# Mutating an antibody Fv against a Sulfuricurvum thioredoxin family protein

The target is a thioredoxin family protein from Sulfuricurvum sp.

Target sequence: MFKYFVGLVCGVSLFAANIEVTSYDNVKKAIKNSSKYSVVVLGNDPCPFCKITMESVKKLDQKYNEKAQFFYINLDFNEEARSDYSVFATPNVLFFSADGKLLEQKIGGLNEIGFAKKIDSFGSK

Starting Fv, with heavy chain (HC) and light chain (LC) each numbered sequentially: VH: QVQLQQSGAELVKPGASVKISCKASGVTFTDYIYNWVKQRPGKGLEWIGQINPRYGKTNYNGKFKGKATLTADKSSSTAYMQLSSLSSEDSAVYFCARNLGKGSPHGMAYWGQGTSVTVSS VL: DIQMTQTTSSLSASLGDRVTISCRASQDIDGQLNWYQQKPDGTVKLLIYYASYLQSGVPSRFSGSGSGTDYSLTISNLEQEDIATYFCQQDYNGKGTFGGGTKLEIK

A model of the two together, with the target as the first chain:
Amino acid sequence: MFKYFVGLVCGVSLFAANIEVTSYDNVKKAIKNSSKYSVVVLGNDPCPFCKITMESVKKLDQKYNEKAQFFYINLDFNEEARSDYSVFATPNVLFFSADGKLLEQKIGGLNEIGFAKKIDSFGSK
Amino acid sequence: QVQLQQSGAELVKPGASVKISCKASGVTFTDYIYNWVKQRPGKGLEWIGQINPRYGKTNYNGKFKGKATLTADKSSSTAYMQLSSLSSEDSAVYFCARNLGKGSPHGMAYWGQGTSVTVSS
Amino acid sequence: DIQMTQTTSSLSASLGDRVTISCRASQDIDGQLNWYQQKPDGTVKLLIYYASYLQSGVPSRFSGSGSGTDYSLTISNLEQEDIATYFCQQDYNGKGTFGGGTKLEIK
């Protein structure tokens, strides 16, 4: 019984990007230790546009998991992140290079096409 | 139901200042971003700026820096705009408007009735 | 600064018509465009947000489309109460810049 459940879960994850809900401290560690770009959604609750933005990530082709890792930080529980990035409104989307440099801070959310354009641009130079 | 009630019409002299108010009801005031919008007679809508009462932060159209000052009073659920050094170009209707979602920069879903400011010599 | 252009300042149409109002941004705004209706009495309401999402309570004959720099508001089957001025507005860069507006009149 348990083996069949595991096989089904693996099949689902092969088609879409995943976004990890986590803390700012964990994101800082993940970025420091990564060889990928990092995409960080800064949000709070309730926030309908934060949900739209998270759903847009989940609709991305799985190939984007190879280029980038995706995180969501709830600023209500991570005040340091709100302060460090001077967040006025939610969501914000942060884009980091593989060596941890902030490439862009986008105010507001992105749809699926917007995420794809940003991520595809990272290797154009 | 969400309501934004603005203060009444103002007749003021050139060089003076005026402060107009926007009282929010039917919402948790600090959950939302509030905007101010100018409309001169027969003209379009012009965005002045916004305030997030939760953080006490403001964001202005550069054209209105030095002209408009946005503040908020959490205890009375009221947003304010002060216009300084008034001239005839400041004669307009001024709207307050609340953004659609909590904390969101997107869409001004709820509008006040407008406050007429007339600057006359 | 992002400029929003509505090149048609006034548009005449008949009841029942399909009307399209255009808006152009000076740069790619990633669909972060809103449409507002201002009635003759001065009241303003949000119609469309994020390019194509219909605000609660807005009739389904209103729709929004576009991407990049070019956006449209469409009114299918024009009704008397749709006579108004329509404004686009970007909110991509944290500033709420409006277009100049398009006044819709009955012919």
């Amino acid at each position: 019984m348990f083996k069949y459940f595991v096989g089904l879960v693996c099949g689902v994850s092969l088609f879409a990007a995943n976004i990890e809900v986590t803390s700012y401290d964990n994101v800082k560690k993940a970025i420091k230790n990564s060889s990928k770009y990092s995409v960080v959604v800064l949000g709070n609750d309730p926030c309908p546009f934060c949900k739209i933005t998270m759903e847009s990530v989940k609709k991305l082709d799985q190939k984007y998991n190879e280029k980038a890792q995706f995180f969501y930080i709830n600023l209500d529980f991570n005040e340091e992140a709100r302060s460090d990035y001077s967040v006025f409104a939610t969501p914000n989307v942060l884009f980091f290079s593989a060596d941890g440099k902030l490439l862009e801070q986008k105010i507001g959310g992105l749809n699926e096409i917007g995420f794809a354009k940003k991520i595809d641009s990272f290797g154009s130079k | 139901q969400v309501q934004l009630q603005q203060s009444g019409a103002e007749l003021v002299k050139p060089g003076a200042s005026v402060k107009i108010s926007c009282k929010a009801s039917g919402v948790t005031f600090t959950d939302y971003i509030y905007n101010w919008v100018k409309q001169r007679p027969g003209k379009g809508l012009e965005w002045i700026g916004q305030i997030n009462p939760r953080y006490g932060k403001t964001n202005y159209n550069g054209k209105f820096k030095g002209k408009a000052t946005l503040t908020a009073d959490k205890s009375s659920s009221t947003a304010y705009m002060q216009l300084s050094s008034l001239s005839s170009e400041d004669s307009a209707v001024y709207f307050c408007a609340r953004n659609l979602g909590k904390g969101s920069p997107h869409g001004m879903a709820y509008w006040g009735q407008g406050t007429s400011v007339t600057v006359s010599s | 600064d992002i400029q929003m252009t509505q090149t048609t300042s006034s548009l005449s149409a008949s009841l029942g018509d399909r009307v399209t109002i255009s808006c152009r941004a000076s740069q790619d705004i990633d669909g972060q465009l809103n449409w507002y209706q201002q009635k003759p009495d001065g009241t303003v309401k949000l119609l469309i947000y994020y390019a194509s999402y219909l605000q609660s309570g807005v009739p389904s004959r209103f729709s929004g489309s576009g991407s990049g720099t070019d956006y449209s508001l469409t009114i299918s089957n024009l009704e008397q109460e749709d006579i108004a001025t329509y404004f686009c507005q970007q909110d991509y860069n944290g500033k709420g810049t409006f277009g100049g507006g398009t006044k819709l009149e009955i012919k």

Every structure and binding effect described here is predicted by computation, and none is measured.

## HC Y55→W

HC Y55→W, in CDR-H2, is predicted to be tolerated, scoring level with the starting design. The tyrosine rests against target R82, and the larger indole keeps that contact while reaching target V87 and F88. Elsewhere, HC H106 meets target G108 and LC Q32 hydrogen-bonds to the target G109 backbone. The extra contacts bring no net benefit, so the starting design remains the incumbent.

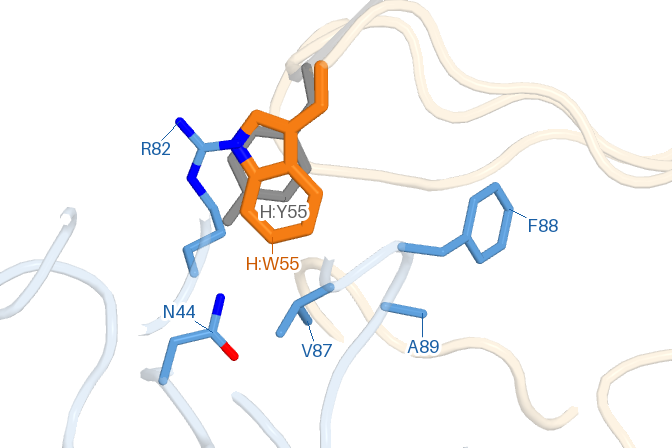
HC Y55→W near target R82, V87 and F88, with the old side chain in gray, the new one in orange and target residues in blue. These views use one predicted model apiece and draw its polar contacts as dashes; a bond that most other predictions lack is treated as absent in the text.

## LC G31→D

With LC G31→D in CDR-L1, the variant scores above the incumbent. The glycine has no consistent contact with the target, whereas aspartate lies against N111, in a target loop, and hydrogen-bonds to it. Neighbouring LC Q32 also gains a bond to the target G109 backbone. A carboxylate is a good acceptor for an asparagine amide, which plausibly explains the gain. The mutation is carried forward.

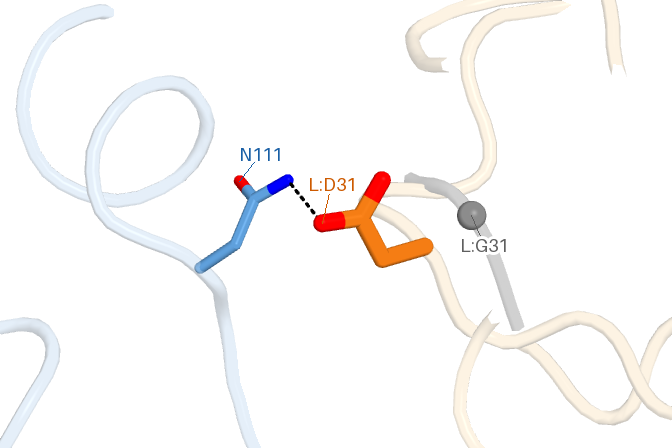
LC G31→D beside target N111.

## HC G101→F

HC G101→F, in CDR-H3, is predicted to be advantageous. Where glycine made no lasting contact, the phenyl ring settles against P48 and F49 in a target helix. LC Y92 also picks up target L110, while HC K102 leaves target P46 and LC Y50 loses its hydrogen bond to the target L110 backbone. Proline and phenylalanine both make good partners for an aromatic face, and covering them apparently outweighs the losses. This variant becomes the incumbent.

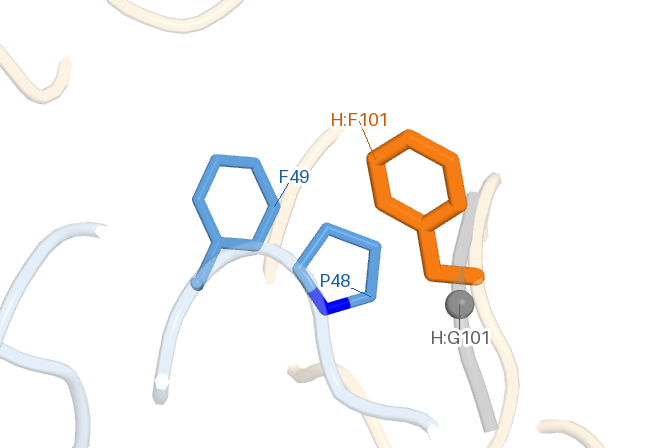
HC G101→F with target P48 and F49.

## LC Q32→V

The CDR-L1 mutation LC Q32→V scores far below the incumbent. Glutamine hydrogen-bonds to target K106 and the target G109 backbone; valine, short and nonpolar, only grazes G109. LC N93 also loses its bond to the target I107 backbone, although LC D30 gains a backbone bond to target N111. The position seems to need a polar group with enough reach, and glutamine stays.

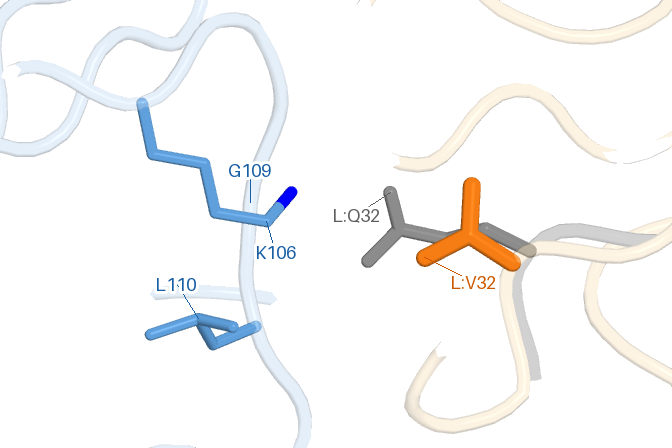
LC Q32→V near target K106, G109 and L110.

## HC S104→F

HC S104→F, in CDR-H3, is predicted to be severely damaging. Both side chains touch target F49, so the ring finds no new partner. LC Y92 loses target L110, while hydrogen bonds appear from HC Y55 to target R82 and from LC D30 to target N111. These shifts hardly explain so large a drop, though the ring may be too bulky here. Serine is retained.

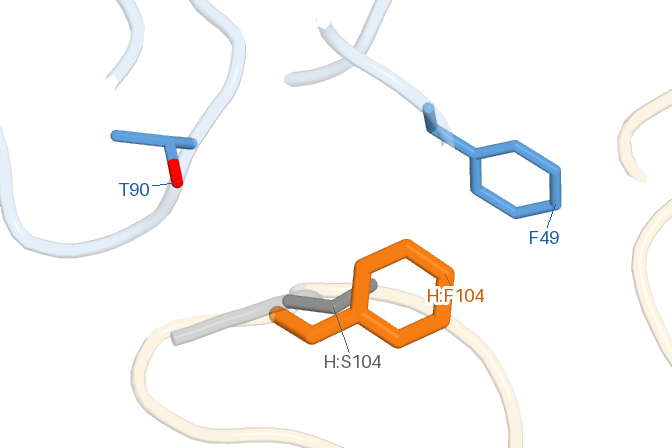
HC S104→F beside target F49 and T90.

## LC Q32→E

LC Q32→E is predicted to be tolerated, with no clear change. Glutamate turns the hydrogen bond with target K106 into a salt bridge but gives up the bond to the target G109 backbone, and the two effects may cancel. Read alongside valine, this suggests that a long polar side chain engaging the lysine matters more than its charge. The incumbent keeps glutamine.

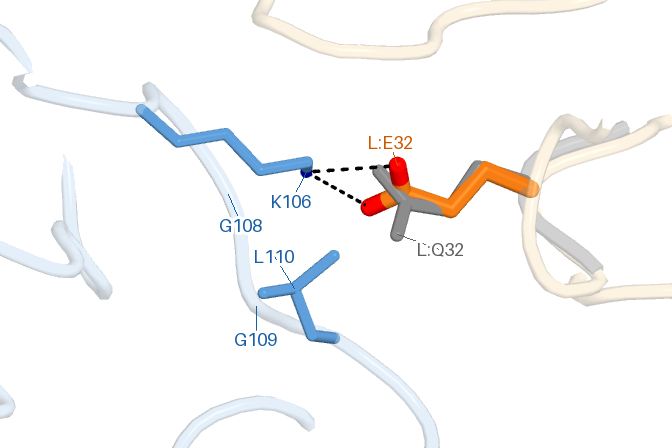
LC Q32→E with target K106 and G108 to L110.

## HC H106→R

In CDR-H3, HC H106→R scores below the incumbent. Histidine sits against target F49, and so does arginine, so the contacts leave the loss unexplained. A compact ring may fit beside the phenylalanine better than a long, charged chain. The mutation is dropped.

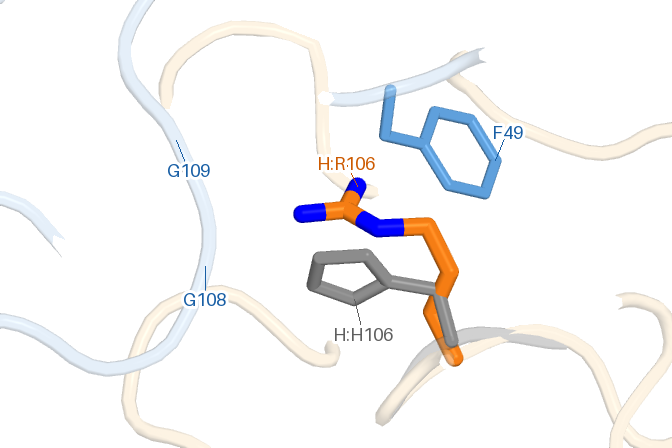
HC H106→R near target F49, G108 and G109.

## HC H106→K

Lysine at the same position, HC H106→K, is predicted to be strongly damaging. It too keeps the contact with target F49, but LC N93 loses its hydrogen bond to the target I107 backbone. Lysine lacks the flat group that histidine and arginine can lay against a ring, which might be why it fares worse still. Histidine stays.

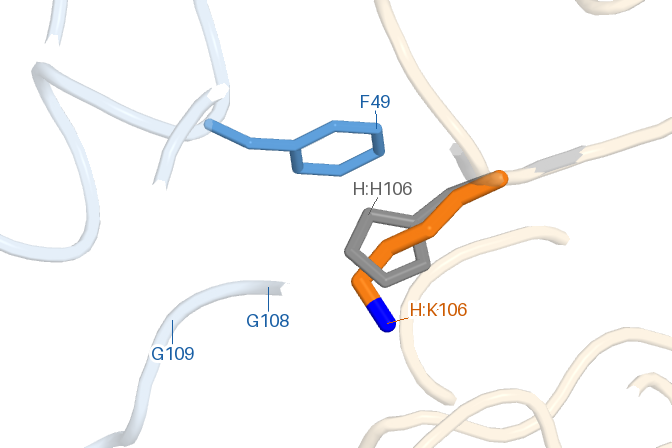
HC H106→K near target F49, G108 and G109.

## HC I33→T

HC I33→T, in CDR-H1, scores well below the incumbent, by a large margin. Isoleucine touches both F88 and A89 in a target loop, while threonine reaches only F88. The likely cost comes from shortening the side chain and placing a hydroxyl against a nonpolar patch. Isoleucine is kept.

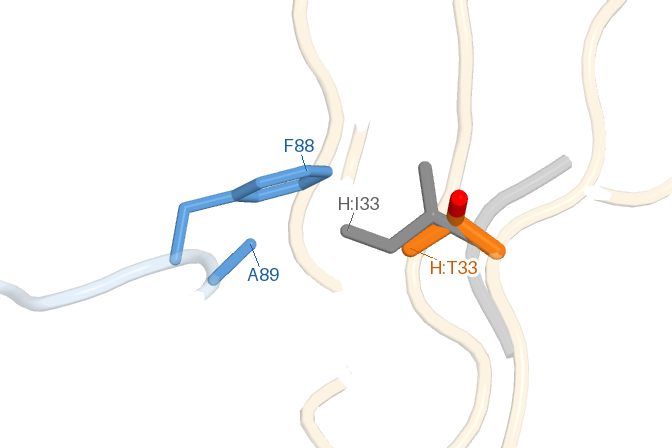
HC I33→T beside target F88 and A89.

## HC P105→T

The CDR-H3 mutation HC P105→T is predicted to be advantageous. Proline contacts target A89 and I107; threonine instead leans on target F88, and adjacent HC S104 gains a hydrogen bond to the target T90 backbone. Removing proline's constraint may let the loop settle into a better position for that bond. This variant takes over as the incumbent.

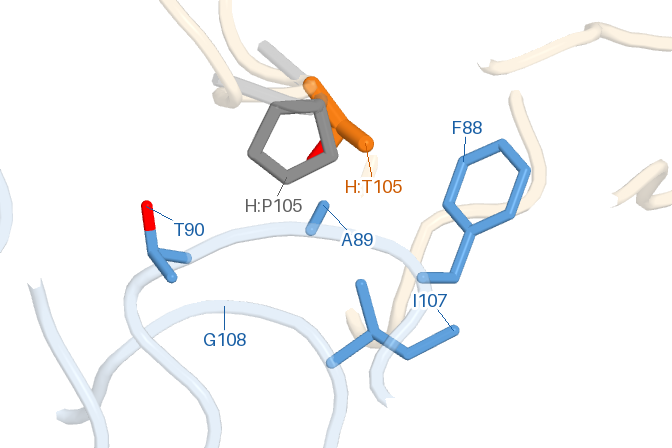
HC P105→T among target F88, A89, T90, I107 and G108.

## HC H106→I

For HC H106→I, the variant scores far below the incumbent. Isoleucine still touches target F49, but HC F101, HC S104 and LC Y49 all lose hold of that ring, while LC Y92 gains a backbone bond to target K106. Since an uncharged replacement also does badly, charge alone cannot account for the losses at this position. Histidine's shape probably helps organise the cluster around target F49, and it is retained.

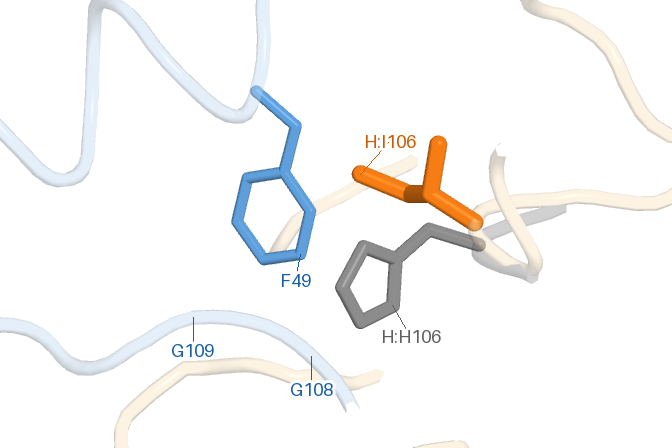
HC H106→I near target F49, G108 and G109.

## LC G94→M

LC G94→M, in CDR-L3, is predicted to be damaging. Glycine only brushes I107, on a target strand, and methionine makes fuller contact with it. LC Y92 also gains a backbone bond to target K106. However, HC N59 loses target F88, LC N93 loses its packing with target K106, and the bond from HC S104 to target T90 disappears. The added bulk seems to unsettle its surroundings, so glycine stays.

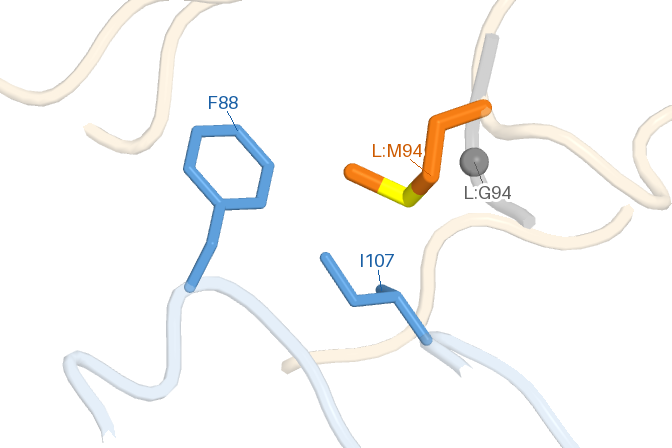
LC G94→M with target F88 and I107.

## HC F101→L

HC F101→L scores below the incumbent. Leucine still contacts target P48 and F49, and LC D30 gains target L110, but HC S104 loses its bond to the target T90 backbone. A broad aromatic face appears to suit this patch better than a branched aliphatic group. Phenylalanine is kept.

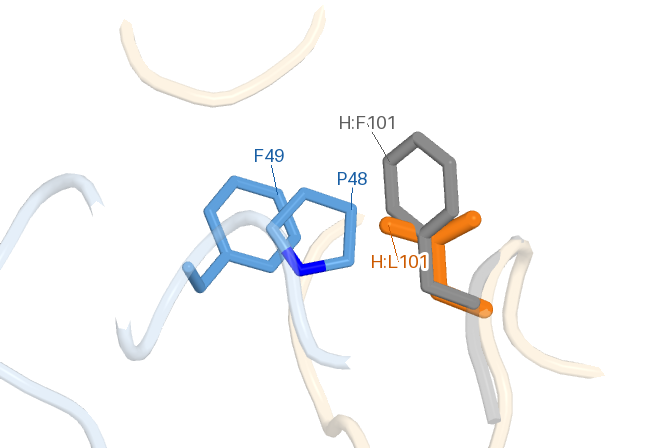
HC F101→L against target P48 and F49.

## HC K57→V

In CDR-H2, HC K57→V is predicted to be tolerated, scoring about even with the incumbent. Either side chain lies against target F88, suggesting that the lysine's charge is dispensable. LC Y92 gains a backbone bond to target K106, while HC S104 loses target F49, HC T105 loses target F88, and LC N93 loses its main-chain bond with target I107. With no net gain, lysine remains.

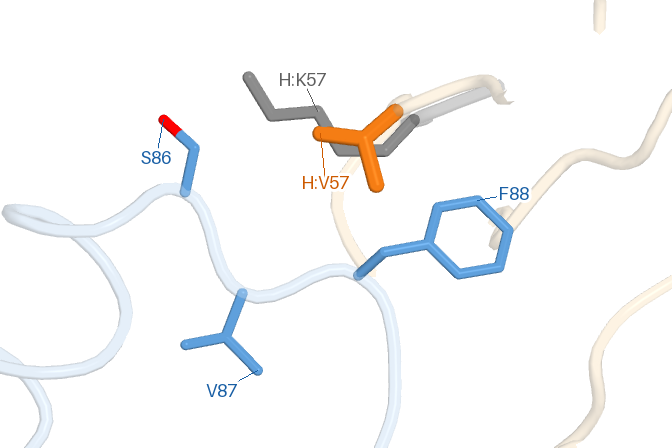
HC K57→V near target S86, V87 and F88.

## The final design and what the target favors

The best design carries LC G31→D + HC G101→F + HC P105→T. It scores far above the start, and its interface is predicted with confidence.

Final sequence: VH: QVQLQQSGAELVKPGASVKISCKASGVTFTDYIYNWVKQRPGKGLEWIGQINPRYGKTNYNGKFKGKATLTADKSSSTAYMQLSSLSSEDSAVYFCARNLFKGSTHGMAYWGQGTSVTVSS VL: DIQMTQTTSSLSASLGDRVTISCRASQDIDDQLNWYQQKPDGTVKLLIYYASYLQSGVPSRFSGSGSGTDYSLTISNLEQEDIATYFCQQDYNGKGTFGGGTKLEIK

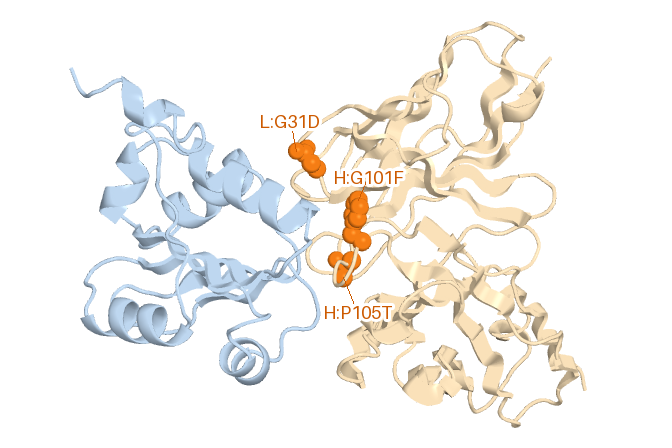
The final complex, with the target in pale blue, the binder in pale orange and the mutated side chains as orange spheres.

The predictions favor close coverage of the target's F49 and F88 rings. Around target P48 and F49, they prefer an aromatic at HC 101, a small serine at HC 104 and histidine at HC 106. Around target F88, they prefer hydrophobic isoleucine at HC 33 and threonine over proline at HC 105, with more latitude at HC 55 and HC 57.

Polar contacts complete the modelled interface. HC G103 and HC S104 bond to the target T90 backbone, LC N93 bonds to the target I107 backbone, and LC D28 pairs with target K117. Target N111 favors aspartate at LC 31, and target K106 favors glutamine or glutamate at LC 32.

The changes expected to weaken binding are bulk at HC 104 or LC 94, long cationic or branched side chains at HC 106, loss of the ring at HC 101, a smaller polar residue at HC 33, and a short nonpolar one at LC 32.